A binder to this site on the Fe2OG dioxygenase domain-containing protein from Hirschia had to cover exposed strands and a neighbouring helix, where greasy side chains lie among charges and backbone polar groups that are costly to bury without a partner. All structures and outcomes described here were computed, and no statement about binding was tested by experiment.

Target sequence: MTDYSDIRTQAARKGLFETPIAQCRLQNADGFMADIRKLILDKQAEDPEGVGRSNVGGWHSDVDMLHWGGAAAQKLADTVIAVARRMSAFPGGSHDDYHWLCQMWANVSGAGASNHLHMHPGNLWSGALYVDMGGAEANPELGGAFYFEDPRYPLVNMHNTRFRFANADGTPMQVMPEVRPAAGDILMFPAWLRHGVKPYHGDGVRISVAFNIDAVLK

Starting minibinder, 69 residues: GIEEEIEEVRELLRREIKDKGLAEEIYNEMAKAIEKLPEGKQKTVLAVVRKAAQMKIASMALNVLKEYL

This is the structural model for those sequences.
């Protein structure tokens, strides 16, 4: 009789196809954050209609914030371009071979507002600075969570709807993970990554500055 | 040729940039830069200004043009 009871396995966990996400927190930025909040609210007062994009029930500025946002908008653009450069590579070339471009706009969301699931094709990086969370930092039940969709969906949708692959710490991997940024946080992610904002239910306002980053060869 | 491309970019700037004075300023600075540059760099300047117009980032177009003037 053959006895296989001594067989053992030795395994190592590896991941492939990592989706790069940057989460940054501005430091020494109280004055900057107050200034950018005021700039946005002043612009909303000047142009209360705004434009329609992914927003549902909220206010969306035109994408020309670098024109009207002054030194604060320019500083934000410089900051996020610096992060993007550090997270980008050009095989056989240099980051200095490119003109780095940043498009910006603002969102102001009141009760019931959300953003549809969307993406920004053609750009390299997308992201947002979170200016005011409308109380959601202290009370997550107010909603307004930022979320992604796994780019492999629906290919990751198994017949067993309760199944999840486990993270290294044993927690379940999510198809639509939420991120709960605080005021002063910047999220940056590949422009091909689908994302949205869940409905906000608070009595305040939720304010963010969104951006797209591209690079054009010199 | 190049004069036709310059005019196409001027029309794009007029269409995409709300501030028409700014759109003309970008055009004038682009034309000034192109006048001083070799052919390869002229095409680079046209490409970057076209992209900036499409993205509606007029102030960045001016900053980029300073590198060529």
């Amino acid at each position: 009789m053959t006895d296989y009871s001594d067989i053992r396995t030795q395994a190592a966990r590896k991941g492939l196809f990592e989706t790069p996400i940057a989460q940054c927190r501005l430091q020494n930025a109280d004055g900057f954050m107050a200034d950018i909040r005021k700039l946005i609210l002043d612009k909303q007062a000047e142009d209360p209609e705004g434009v329609g994009r992914s927003n549902v029930g909220g206010w969306h500025s035109d994408v020309d914030m670098l024109h009207w946002g002054g030194a604060a908008a320019q500083k934000l653009a410089d900051t996020v371009i610096a992060v993007a450069r550090r997270m980008s590579a050009f095989p056989g070339g240099s980051h200095d071979d490119y003109h780095w471009l940043c498009q910006m706009w603002a969102n102001v969301s009141g009760a019931g507002a959300s953003n549809h699931l969307h993406m920004h094709p053609g750009n390299l990086w997308s992201g947002a600075l979170y200016v005011d969370m409308g109380g959601a930092e202290a009370n997550p039940e107010l909603g307004g969570a930022f979320y992604f969709e796994d780019p492999r969906y629906p290919l990751v949708n198994m017949h067993n709807t309760r199944f999840r692959f486990a993270n290294a710490d044993g927690t379940p991997m999510q198809v639509m993970p939420e991120v709960r940024p605080a005021a002063g946080d910047i999220l940056m992610f590949p422009a091909w990554l689908r994302h949205g904002v869940k409905p906000y239910h608070g009595d305040g306002v939720r304010i963010s500055v969104a951006f797209n980053i591209d690079a054009v060869l010199k | 040729g190049i004069e036709e491309e310059i005019e196409e970019v001027r029309e794009l700037l007029r269409r995409e940039i709300k501030d028409k004075g700014l759109a003309e300023e970008i055009y004038n600075e682009m034309a000034k830069a192109i006048e001083k540059l070799p052919e390869g760099k002229q095409k680079t300047v046209l490409a970057v200004v076209r992209k900036a117009a499409q993205m509606k980032i007029a102030s960045m177009a001016l900053n980029v043009l300073k590198e060529y003037l």

The binder approached mainly through helices 3 and 4 and the loop between them. Each candidate was built from, and compared with, the best design at that point, called the parent.

The replacement V64A, in helix 4, was predicted to improve binding. Valine and alanine both packed against the target's His99, so the contact survived the loss of two methyl groups. The smaller side chain may have let the helix settle more comfortably against the strand, and alanine also suits helices better than β-branched valine. The candidate became the parent.

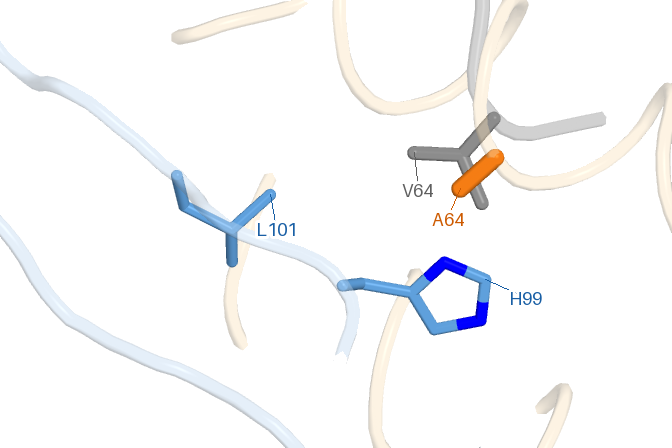
V64A beside target His99 and Leu101, with the old side chain gray, the new one orange and target residues blue. Only one of the repeated predictions is pictured each time, with dashes for its possible hydrogen bonds; a bond that most other predictions lack is treated as absent in the text.

With E16R, in helix 1, the next candidate came out ahead in the prediction. Glutamate had made no lasting contact, and arginine only grazed the target's Val63, too little to explain the gain. The charge reversal may have suited the flanking target residues Asp62 and Asp64, although Arg16 formed no salt bridge with them. It was carried forward.

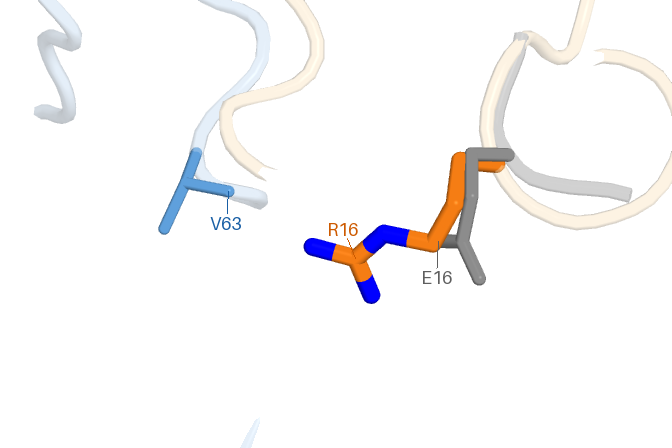
E16R near target Val63.

Together, I34M, I57S and N63K were predicted to strengthen binding. Binder position 34, in helix 2, stayed clear of the target. In the loop before helix 4, Ile57 had rested on the target's Leu66, Leu101, Cys102 and Gln103, whereas serine hydrogen-bonded to the Cys102 backbone. In helix 4, Asn63 had lacked a partner, and lysine reached a salt bridge with the target's Asp78. Elsewhere, binder Lys51 gained a hydrogen bond to target Asn123, while binder Met55 and Glu67 gained packing on target Ile213 and His99, respectively. The new polar pairings offered a plausible explanation, but no single replacement could be credited. All three were kept.

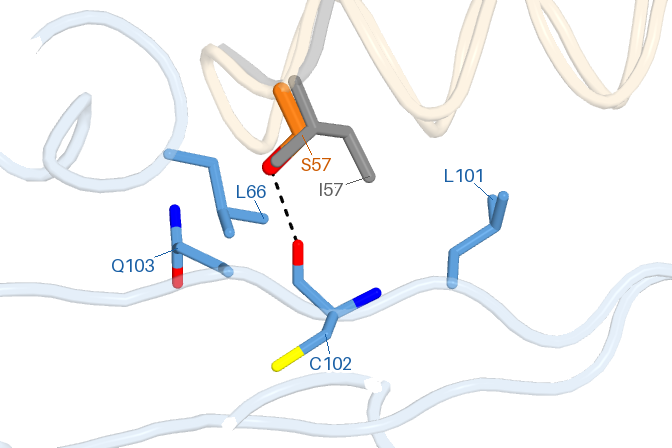
I57S among target Leu66, Leu101, Cys102 and Gln103.

Predicted binding was sharply reduced by S57M, and the candidate could not be placed reliably on the target. Methionine has no hydroxyl to offer the target's Cys102 backbone. Since isoleucine had been accommodated earlier, losing that bond was probably only part of the cost, and the longer chain may also have fitted poorly. Serine stayed.

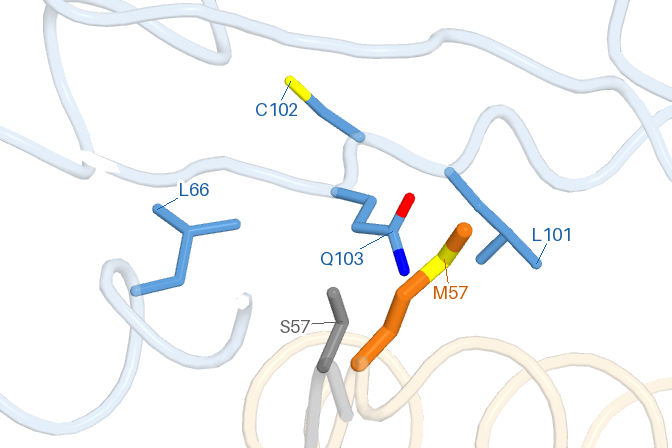
S57M with target Leu66, Leu101, Cys102 and Gln103.

The combination of A52G, M60L and A64L came out far behind in the prediction, with no dependable binding mode. In the parent, Ala52 of helix 3 had brushed the target's Leu101, Met60 of helix 4 had lain against its Leu66, Leu101 and Cys102, and Ala64 had met its His99. Glycine could have loosened the helix, and either leucine could have crowded the interface, but these effects were inseparable. None was retained.

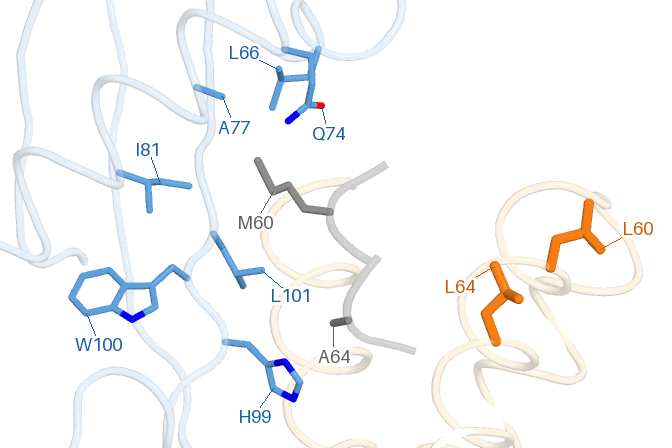
M60L and A64L laid onto the parent's pose, near target Leu66, His99, Trp100 and Leu101.

E35A left predicted binding essentially unchanged. Neither residue at this helix 2 position engaged the target, so the carboxylate appeared dispensable. The parent was kept.

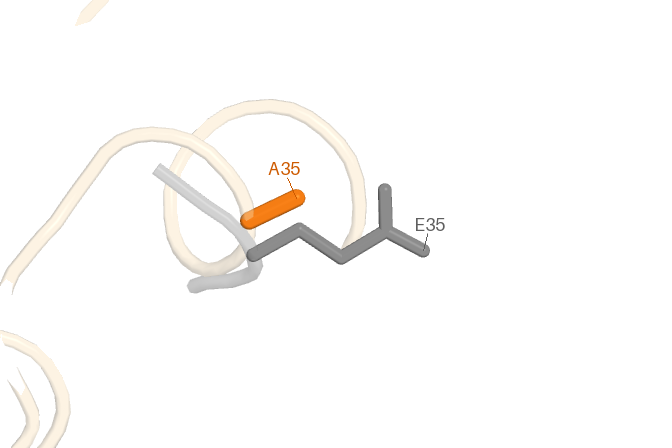
E35A, with no target residue close enough to be drawn.

After G1S, predicted binding was about the same. The binder's N-terminal residue had no steady target contact in either form, leaving the added hydroxyl without a partner there. Glycine remained.

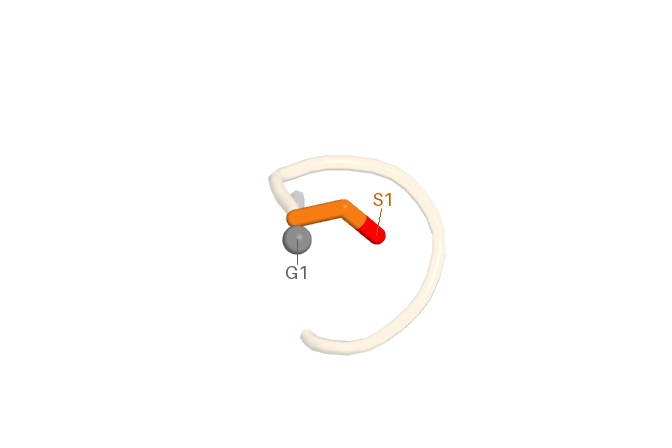
G1S, with no target residue within drawing range.

E67A, in helix 4, was predicted to destabilize the complex severely, and no trustworthy pose emerged. The glutamate had lain against the target's His99 and formed a salt bridge with its Lys218. Alanine removed both the charge and most of the packing surface, suggesting that this side chain anchored the end of the helix. The replacement was dropped.

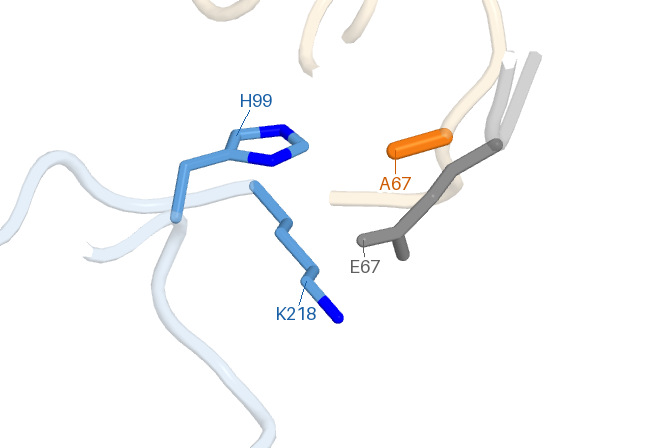
E67A superimposed on the parent's pose, beside target His99 and Lys218.

At the adjacent position, Y68R was predicted to weaken binding greatly, leaving the binder's placement uncertain. Tyrosine had both packed on and hydrogen-bonded to the target's His99. Arginine can donate hydrogen bonds, but it probably could not reproduce a rigid ring with a hydroxyl at its tip, and its charge may have been unwelcome near target Lys218. Tyrosine was retained.

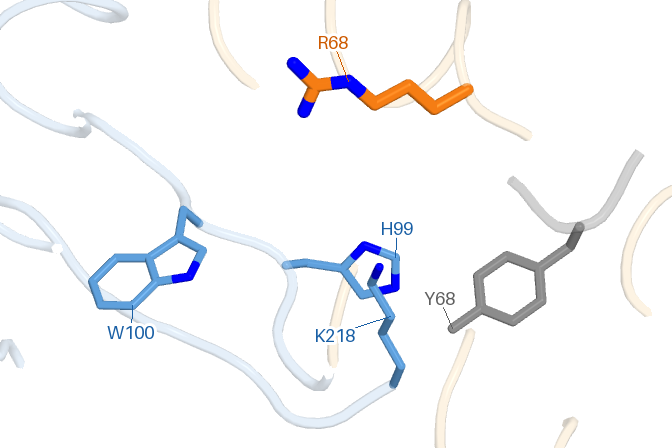
Y68R laid onto the parent's pose, with target His99, Trp100 and Lys218.

The S57H candidate fell far behind in the prediction. Histidine packed on the target's Leu66 but gave up the hydrogen bond to its Cys102 backbone. Binder Met60 lost its own contact with Leu66, and binder Met55 lost target Ile213. The ring thus seemed to displace useful packing, consistent with this loop position favoring a small hydrogen-bonding residue. The parent stood.

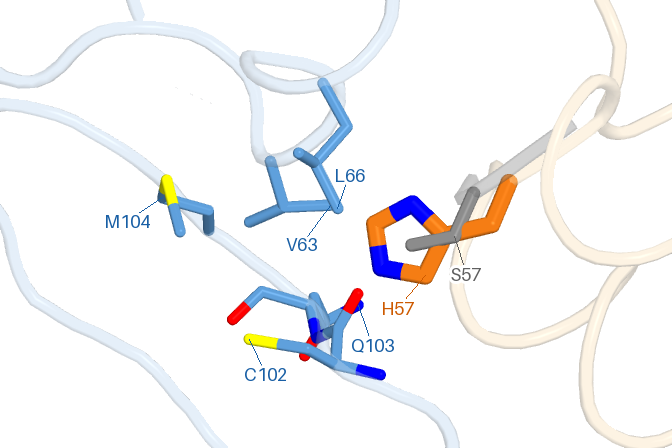
S57H among target Val63, Leu66, Cys102, Gln103 and Met104.

E67P was predicted to impair binding heavily. Proline kept neither of the glutamate's contacts, with target His99 and Lys218, and it lacks the amide hydrogen that a helix needs. The losses spread further: binder Lys18 no longer paired with target Asp64, and binder Lys41 and Lys51 lost hydrogen bonds to the target's Lys218 backbone and Asn123, respectively. This suggested a shift of the whole binder, and proline was discarded.

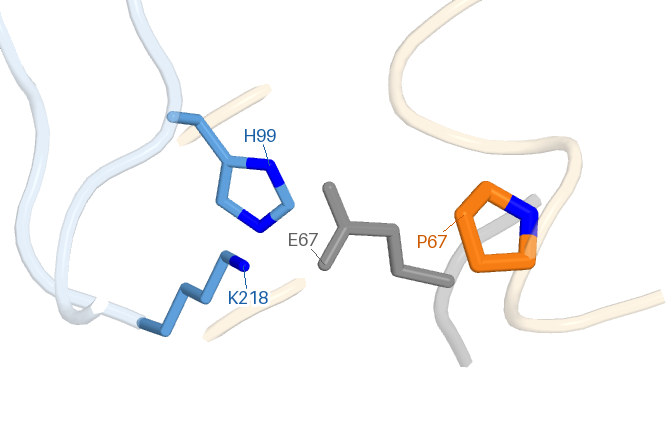
E67P next to target His99 and Lys218.

With E67D, predicted binding was greatly reduced, and the model found no convincing arrangement. Aspartate preserved the charge but was shorter by one methylene and less suited to a helix. Taken with alanine and proline, it implied that the position needed glutamate's reach to lie along the target's His99 while meeting its Lys218. Glutamate stayed.

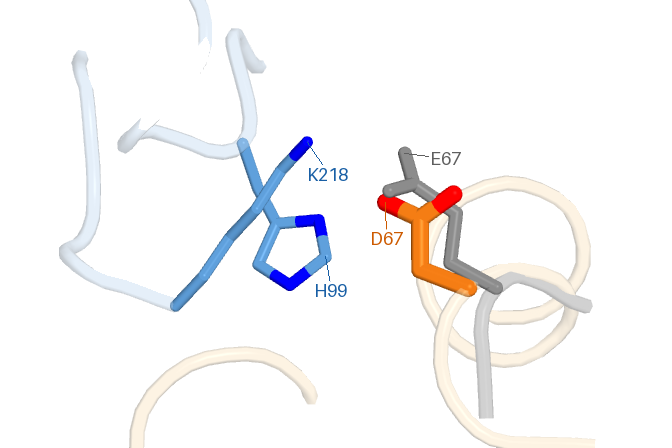
E67D overlaid on the parent's pose, beside target His99 and Lys218.

A candidate carrying R16I, T44A and M55S came out well behind in the prediction, by a large margin and without a reliable pose. Binder Arg16 had lightly touched target Val63, and Thr44 of helix 3 had packed on target Lys218. Met55, further along that helix, had covered the target's Leu101, Cys102, Gln103 and Ile213, with a backbone hydrogen bond to Gln103. Serine could hardly fill that space, making M55S the likeliest cause, though none of the three was tested alone. All were set aside.

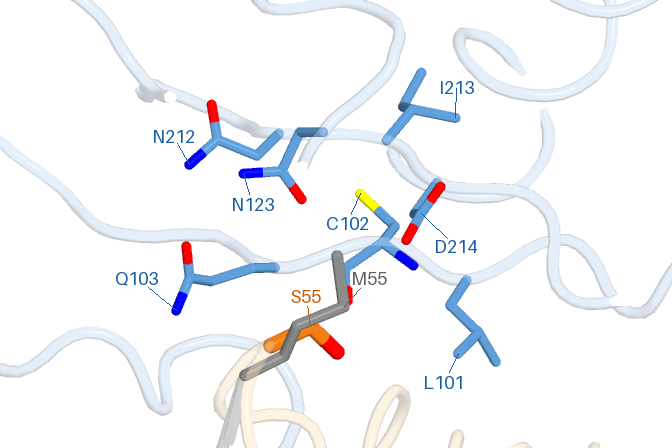
M55S laid onto the parent's pose, near target Leu101, Cys102, Gln103 and Ile213.

A52T was predicted to destabilize the complex strongly, with no well-defined placement. The binder's alanine had only skimmed the target's Leu101, so lost contact alone explained little. A β-branched threonine may have crowded this spot or strained helix 3. Alanine was kept.

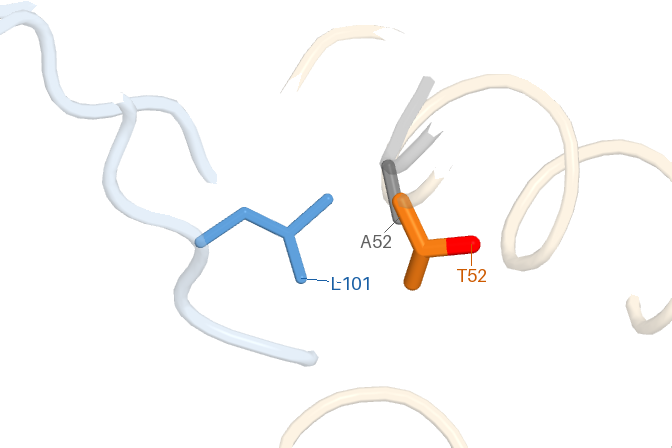
A52T superimposed on the parent's pose, beside target Leu101.

Predicted binding dropped steeply with M60I. Isoleucine still touched the target's Leu66 and Leu101 but no longer reached its Cys102. Binder Met55 lost target Cys102 and Ile213, and binder Lys18 lost its salt bridge to target Asp64. Binder Ser57 gained a hydrogen bond to that aspartate, while binder Lys56 moved close to the like-charged target Arg53. Hydrophobicity alone was apparently insufficient, and methionine's slender, flexible chain seemed to hold the surrounding contacts in register. It remained in the parent.

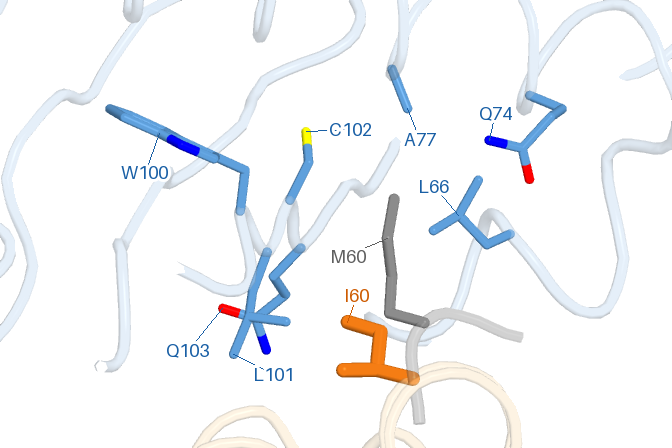
M60I among target Leu66, Trp100, Leu101, Cys102 and Gln103.

A64F was predicted to weaken binding drastically, and its pose was unreliable. Alanine had packed against the target's His99, probably leaving no room for a phenyl ring. That reading agreed with alanine's advantage over valine and was compatible with the earlier leucine-containing candidate. Alanine was retained.

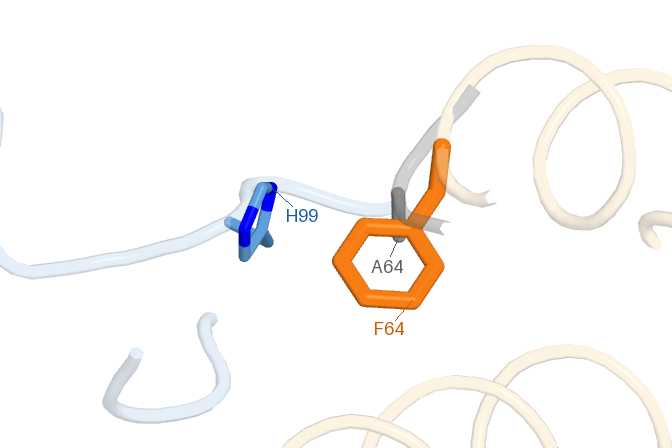
A64F beside target His99.

Y68H put the candidate far behind in the prediction. Histidine, though aromatic and polar, is shorter than tyrosine and kept neither the packing nor the hydrogen bond with target His99. Binder Ile17 and Lys56 picked up contacts with target His67, and binder Met55 gained target Asp214 but lost Ile213. Binder Lys51 also lost target Asn123. As with arginine, the result suggested a need for tyrosine's particular shape and reach, and the replacement was not kept.

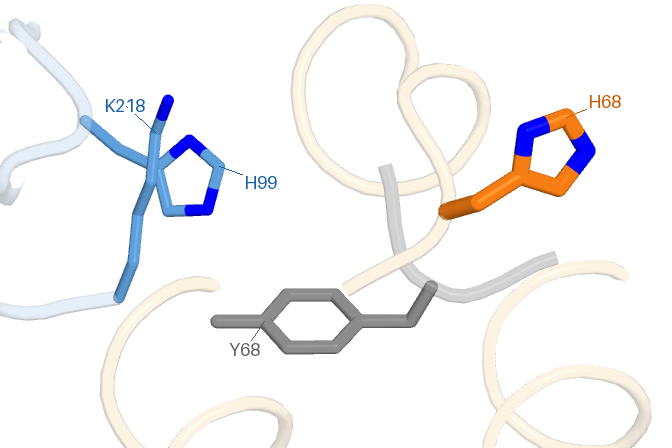
Y68H with target His99 and Lys218.

The best design carried E16R, I34M, I57S, N63K and V64A. It came out far ahead of the start in the prediction, with a confidently modelled interface.

Final sequence: GIEEEIEEVRELLRRRIKDKGLAEEIYNEMAKAMEKLPEGKQKTVLAVVRKAAQMKSASMALKALKEYL

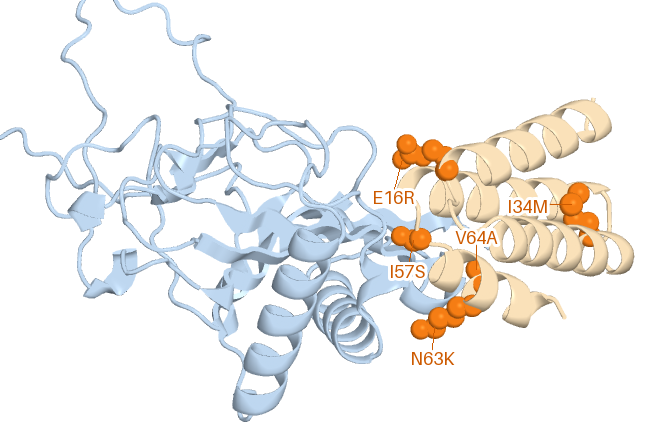
The final complex, with the target pale blue, the binder pale orange and side chains that differ from the start shown as orange spheres.

The predictions favored a closely fitted nonpolar centre. Binder Met60 covered the target's Leu66, Leu101 and Cys102, and Met55 reached across to its Ile213, although Met55 was never varied alone. Beside them, position 57 did best with a small hydroxyl-bearing side chain bonded to the Cys102 backbone, and positions 52 and 64 with alanine. The target's His99 and Lys218 called for a full-length glutamate at binder position 67 and a tyrosine at 68.

Around this centre, binder Val48 packed on the strands, and binder lysines met the target's acids: Lys18 with Asp62 and Asp64, Lys51 with Asp214, Lys56 with Asp62, and Lys63 with Asp78. These contacts were not tested individually, while arginine was favored over glutamate at binder position 16. The predictions argued against added bulk at binder positions 52, 57 and 64, β-branching at 60, and shortening at 67 or 68, even when the replacement preserved the charge, hydrophobicity or aromatic character.